# Mutating a minibinder against a Vibrio CHAD domain-containing protein

Target, a CHAD domain-containing protein from Vibrio (possibly one domain of it): MTFANQKIADQFRKVNNSQRKISPASKDDVIHTLRIKCKALRYLLECFSAIYPAQPHKENVQQLKLLQDKLGDFNDTSTQIAFFTQLRKDKRYNKPDRQVLKSLIKQIKQAHEQSRQSTLLRLKSFDSFINDASTLEIYR

Starting minibinder, 66 residues: SDEAFEVIKAIFKKYLKIRDIKKAFRALKANVKIATNPKEVEKLVDEFLEAVEEDDDDDDRRRRRR

Computed backbone of the complex, before any changes:
């Protein structure tokens, strides 16, 4: 009981510290660090779900899932850019195939920047929700 | 019972070693449910979280690796 409270509160604190470092100019690895901390938090919340009041705990998990969806979308486009960029450097592909890869990378980069903005917006909502005065009281 | 806990703990360690985070988590939840020794559970939870932080593709079953 006390362990679960401590661990969940500590992980929320780590998530909060990580999200405070994020700005529109943040590098991808800063956002990736937040994603990993949210993943750990999600597992903790699910691991101990039986000991907390179901409705407020479920609401907190739902808010985390919404943020994780955006963080996942951002990570996916980052991973795709890296993959296709490396693939495009492979000289075994002919000129038309390299042009298709170039166009694809351009499209993915556009989606990546859109996902950055969606993530920043969702992060504001998550921060407001989680840091409301009473939301995390059940973990104390 | 101590015997059931130790069997499930061995299963947890096995899946953690091969980095099957989802199956390791199922075993961890079972250990938490039947635990009579909180200190042992604390160790397993900490070990699991360390593995989660090292594995960057567990939640991205719907995603490709970078």
């Amino acid at each position: 009981m006390t362990f679960a409270n401590q661990k969940i509160a500590d992980q929320f604190r780590k998530v909060n510290n990580s999200q405070r470092k994020i700005s529109p100019a943040s590098k991808d690895d800063v956002i990736h660090t937040l994603r990993i901390k949210c993943k750990a938090l999600r597992y903790l919340l699910e691991c101990f779900s039986a000991i907390y009041p179901a409705q407020p705990h479920k609401e907190n998990v739902q808010q985390l899932k919404l943020l994780q969806d955006k963080l996942g979308d951002f990570n996916d486009t980052s991973t795709q850019i890296a993959f296709f960029t490396q693939l495009r450097k492979d000289k075994r592909y002919n000129k038309p195939d390299r042009q298709v890869l170039k166009s694809l990378i351009k499209q993915i980069k556009q989606a990546h920047e859109q996902s950055r903005q969606s993530t920043l917006l969702r992060l504001k909502s998550f921060d407001s929700f989680i840091n409301d005065a009473s939301t995390l009281e059940i973990y104390r | 019972s101590d015997e059931a806990f130790e069997v499930i703990k061995a299963i947890f360690k096995k899946y953690l070693k091969i980095r099957d985070i989802k199956k390791a988590f199922r075993a961890l939840k079972a250990n938490v449910k039947i635990a009579t020794n909180p200190k042992e559970v604390e160790k397993l939870v900490d070990e699991f979280l360390e593995a989660v932080e090292e594995d960057d593709d567990d939640d991205d079953r719907r995603r490709r690796r970078r």

The site was mostly helical. Binder helix 2 lay against target Y43, E46, C47 and F48, while helix 3 covered target F3, K7, I36, K39, A40, Y43 and L44. A tail rich in aspartate and arginine reached target R35, K39, D69, D73 and D76.

Nothing here was measured: the structures and binding outcomes are all predictions. Each candidate was made from the best design so far, called the reference, and compared with it. Residues belong to the binder unless marked as the target's.

## Helix 3 and the charged tail

The first candidate combined E42A and R63F. E42 had rested on target F3, and R63 had formed salt bridges with target D73 and D76. Predicted affinity hardly moved, so the starting design remained the reference. A42 still met target F3, while F63 lay against target R42, Y43 and E46, with a backbone hydrogen bond to that arginine. The new packing may have offset the lost salt bridges.

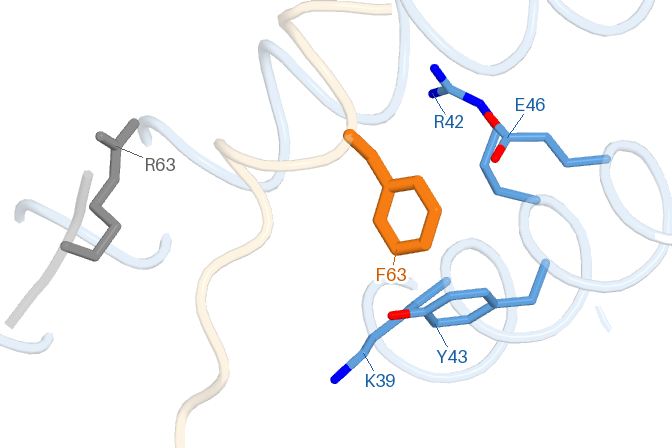
R63F near target K39, R42, Y43 and E46, with the old binder overlaid on the new pose, the old side chain gray, the new one orange and target residues blue. The close-ups each come from a single predicted structure, whose polar contacts are dashed; the text goes by what most predictions agree on, which may be fewer bonds.

D55E lengthened a helix 3 residue that had a backbone hydrogen bond with target K39. It was expected to neither help nor hurt. The binder shifted and E55 found no lasting partner, suggesting that the bond was dispensable.

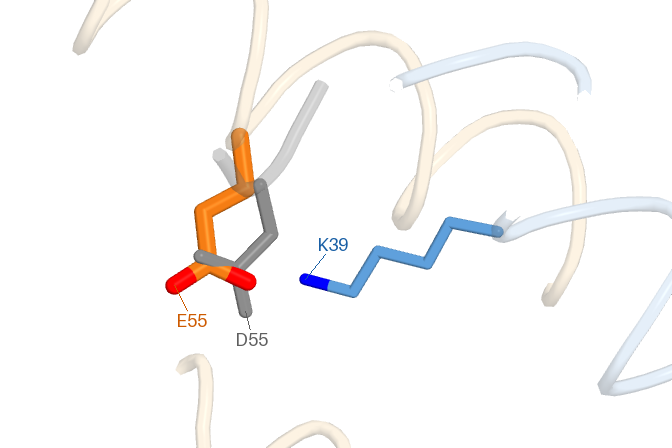
D55E beside target K39.

Next came D46P with D57S. D46 had formed a salt bridge from helix 3 to target K7, while D57 in the tail only grazed target R35 and K39. The pair was predicted to destabilize the complex severely. In the altered pose, P46 brushed target F3 and K7, S57 brushed target I36, and V52 left target A40. Proline probably strained the helix besides removing the salt bridge, although neither mutation was tested alone.

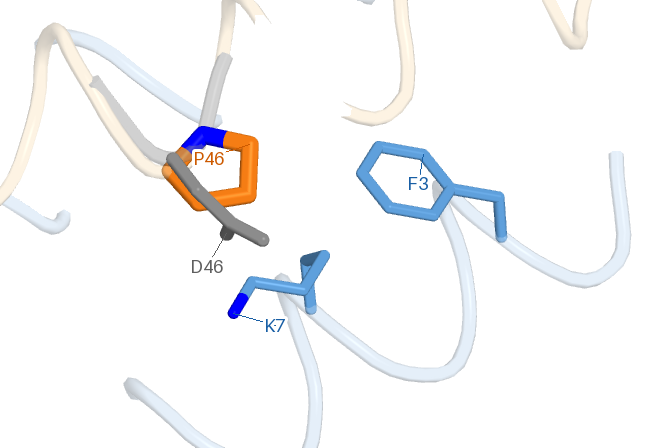
D46P with target F3 and K7.

## Around target Y43 and K39, and along the tail

I21E put a charge in helix 2, where isoleucine had leaned on target Y43. Predicted affinity fell steeply. E21 still touched that tyrosine and paired with target K39, but the binder moved. Despite gains elsewhere, L28, V32 and V52 lost their respective contacts with target C47, F48 and A40. The added charge pairing apparently could not repay the disturbed hydrophobic packing.

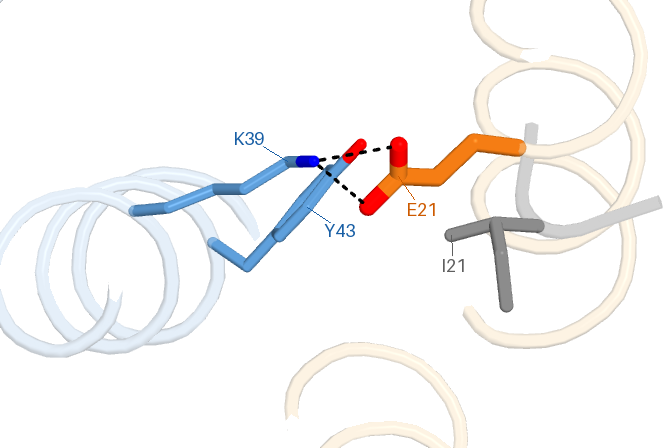
I21E with target K39 and Y43.

R66Q changed the tail's terminal residue, which had no persistent target contact. This candidate was predicted to bind far more weakly. The pose changed, but Q66 was equally unengaged, so the contacts do not explain the loss.

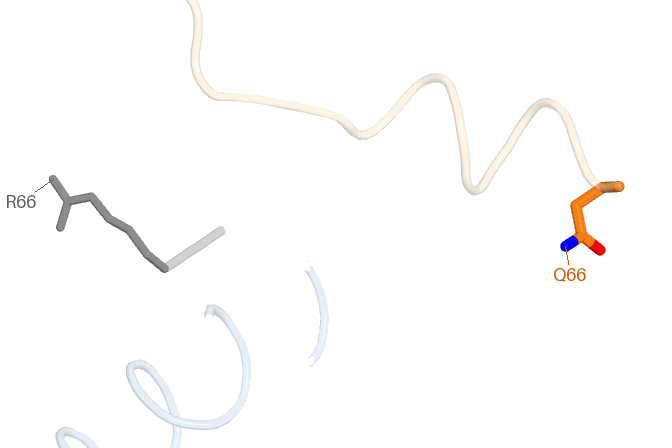
R66Q, with the old binder overlaid on the new pose and no target residue close enough to draw.

E53R and D55A together replaced helix 3 residues that had, respectively, touched target I36 and made a backbone hydrogen bond with target K39. The combination was expected to hurt. Neither new residue held on to the target, and V52 slipped off target A40. Since D55 had tolerated losing its bond, arginine is the likelier cause, perhaps repelled by this basic stretch of the target, but it was not tested separately.

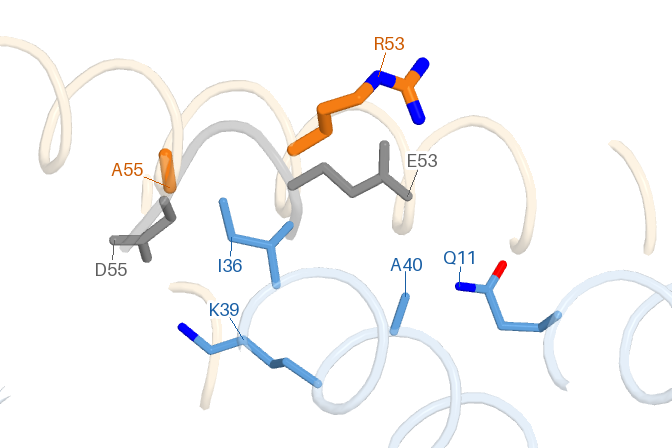
E53R and D55A near target Q11, I36, K39 and A40.

F25N exchanged the helix 2 ring spanning target Y43, E46 and C47 for a small amide. Predicted affinity dropped sharply. No reliable pose emerged, plausibly because asparagine was too small and polar to cover that surface.

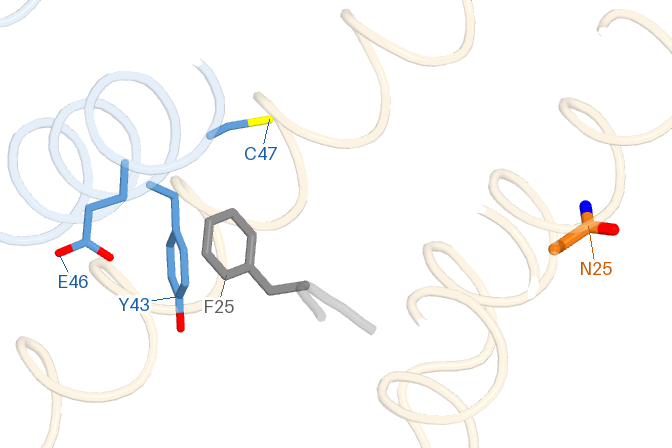
F25N overlaid on the earlier pose, with target Y43, E46 and C47.

D55P revisited the residue with the backbone hydrogen bond to target K39. Predicted binding stayed about level. P55 had no steady partner, but the binder resettled, with V45 against target F48 and E53 touching target A40 and hydrogen bonding to target Q11. Proline was probably tolerable because this position ends the helix.

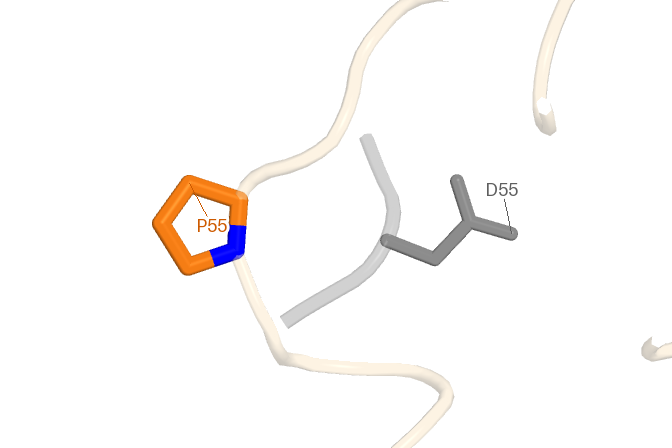
D55P, with the old binder superposed on the new pose and no target residue within drawing range.

K39A shortened the binder's own K39, a helix 3 residue with no regular target contact. It was predicted to destabilize the complex greatly. The binder could no longer be placed with confidence. Interface contacts offer no explanation, though the lysine may have supported the binder's fold.

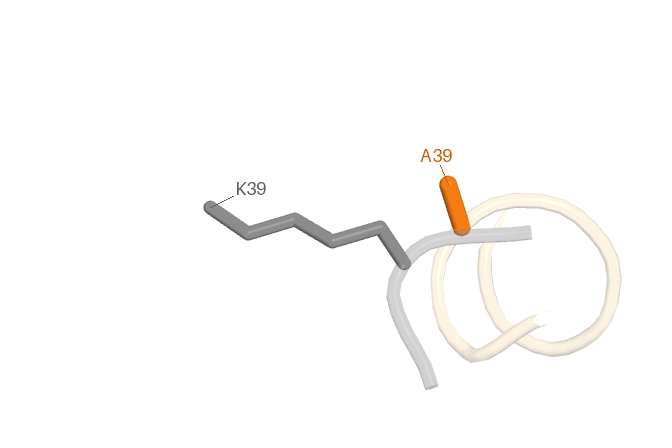
Binder K39A, with no target residue near enough to show.

R62K swapped a tail arginine that had paired with target D69. Predicted affinity was essentially unchanged, and the starting design was still the reference. K62 made no lasting contact, so that salt bridge probably contributed little.

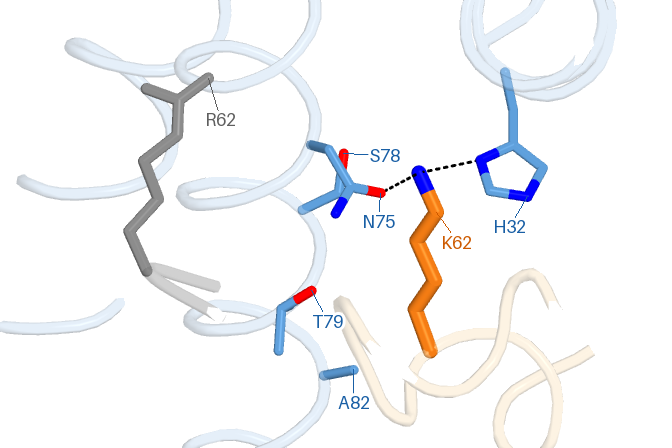
R62K near target H32, N75, S78, T79 and A82, with the old binder overlaid on the new pose.

## Around target F3, C47 and F48

P38D altered a residue near the start of helix 3 that had no steady hold on the target. The candidate was predicted to bind more tightly and became the reference. D38 lay against target M1 and F3. As the pose adjusted, V41 reached target F3, and V45 moved from target F3 to target F48. Aspartate suits the beginning of a helix, and it may also have helped by extending the interface to the target's N-terminus.

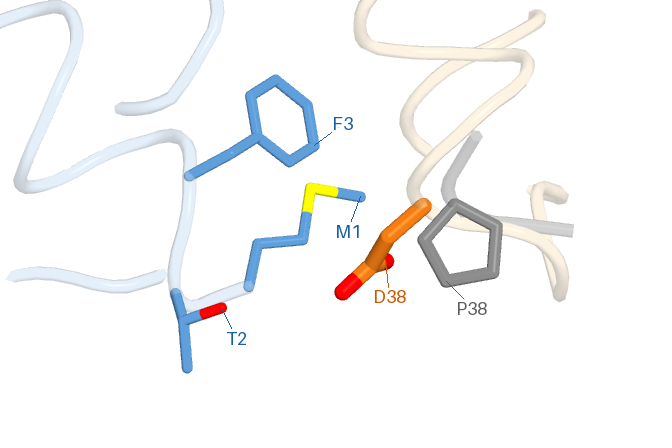
P38D with target M1, T2 and F3.

V45A trimmed the helix 3 valine now resting on target F48. A large fall in predicted affinity followed. There was no dependable pose to inspect, but alanine likely left a gap in the hydrophobic packing.

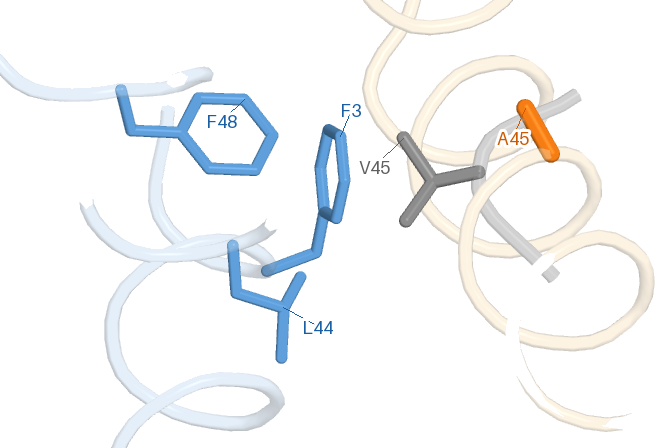
V45A overlaid on the earlier pose, with target F3, L44 and F48.

F25H came with D56N. F25 had covered target Y43, E46 and C47, while D56 in the tail only skimmed target R35, I36 and K39. Together they were expected to make little difference and were not kept. H25 lay against target Y43 and hydrogen bonded to its backbone, and N56 made a backbone hydrogen bond with target R35. K29 also reached target C47, and E42 paired with target K7. The contrast with F25N suggests that a ring matters at position 25, although D56N could have masked a cost.

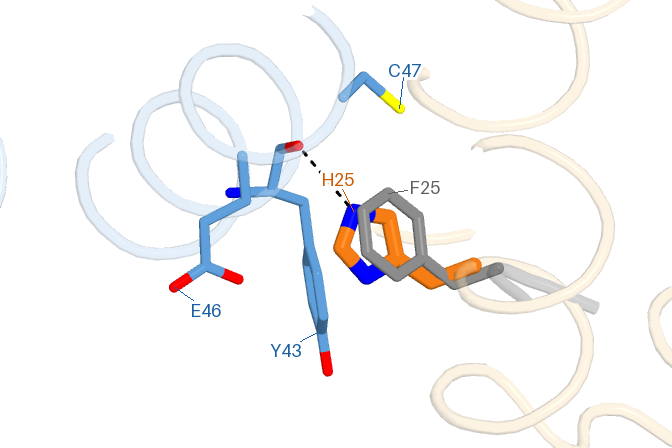
F25H with target Y43, E46 and C47.

K13Y and V41L were introduced together. K13 in helix 1 had no stable target contact, whereas V41 in helix 3 touched target F3. Predicted affinity rose, and both mutations joined P38D in the reference. Y13 remained unengaged, while L41 spanned target M1 and F3. In the shifted pose, E42 formed a salt bridge with target K7 and V45 regained target F3, though V32 left target C47. The larger leucine plausibly filled this patch better, but an indirect contribution from Y13 cannot be excluded.

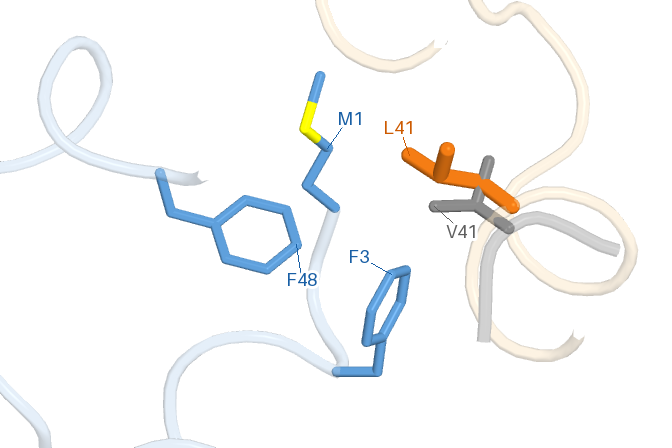
V41L with target M1, F3 and F48.

## The tail and the edge of the site

R61M removed the charge from a tail residue with no consistent target partner. It was expected to hurt badly. M61 found no partner either, but the binder moved and L41 lost target M1. Local contacts do not explain why the effect reached so far.

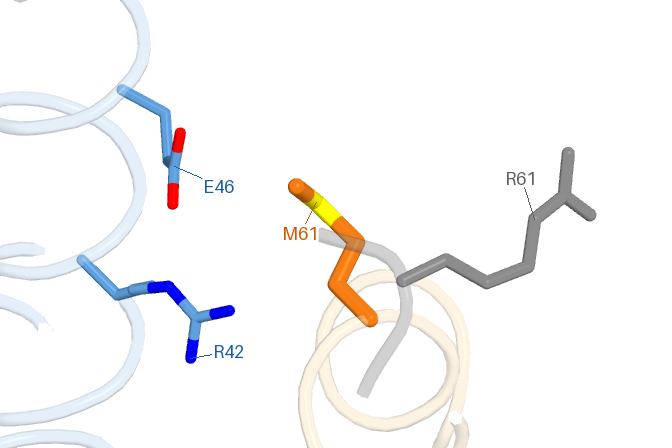
R61M near target R42 and E46, with the old binder overlaid on the new pose.

D56P and R65F both changed the tail. D56 had touched target I36 and formed a salt bridge with target K39, while R65 had rested on target T79. The complex was predicted to be about as stable as before, and the reference stood. P56 kept target I36, F65 made no steady contact, and D38 gained packing against target M1 as the pose moved. The lost tail contacts were probably minor or compensated.

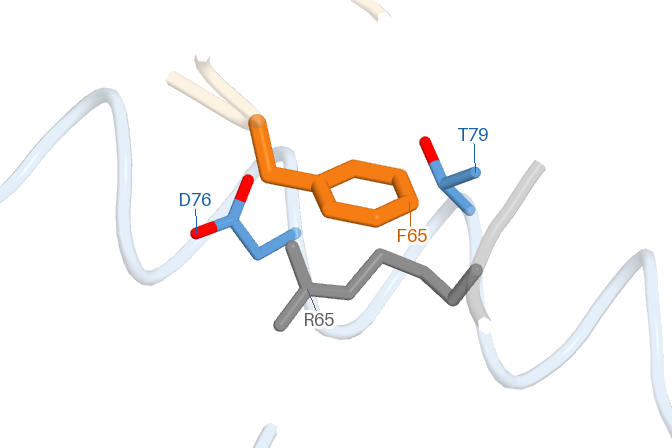
R65F near target D76 and T79, with the old binder superposed on the new pose.

## The whole interface

The best design carried K13Y, P38D and V41L, and was predicted to bind far more tightly than the starting one: SDEAFEVIKAIFYKYLKIRDIKKAFRALKANVKIATNDKELEKLVDEFLEAVEEDDDDDDRRRRRR

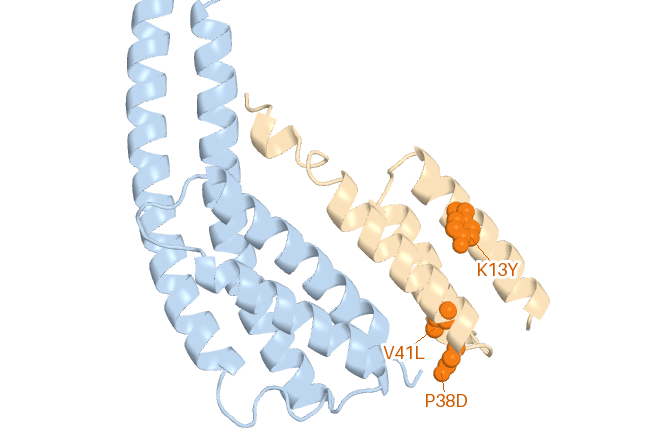
The final complex, with the target pale blue, the binder pale orange and the K13Y, P38D and V41L side chains as orange spheres.

The predictions favored a hydrophobic face built from helices 2 and 3. In the confidently modelled final complex, binder I21, F25, F48 and V52 gathered around target Y43, L28 met target C47, and L49 covered target A40 and L44. V32, L41 and V45 shared the patch formed by target M1, F3 and F48. The apparent preferences were a nonpolar side chain at 21, a ring at 25, more bulk than alanine at 45 and, tentatively, leucine at 41.

Acidic residues lined that face. D38, the only gain traced to a single mutation, hydrogen bonded to the backbone of target M1 and T2. E42 and D46 paired with target K7, E53 with target K37, and D56 with target K39, although positions 42 and 56 tolerated replacement in the combinations tried.

The predictions argued against shrinking the hydrophobic face much or adding charge to it and, less certainly, against proline in the middle of helix 3 or a positive charge at 53. They also favored retaining binder K39, R61 and R66, whose replacement was costly even though they had no steady target contacts.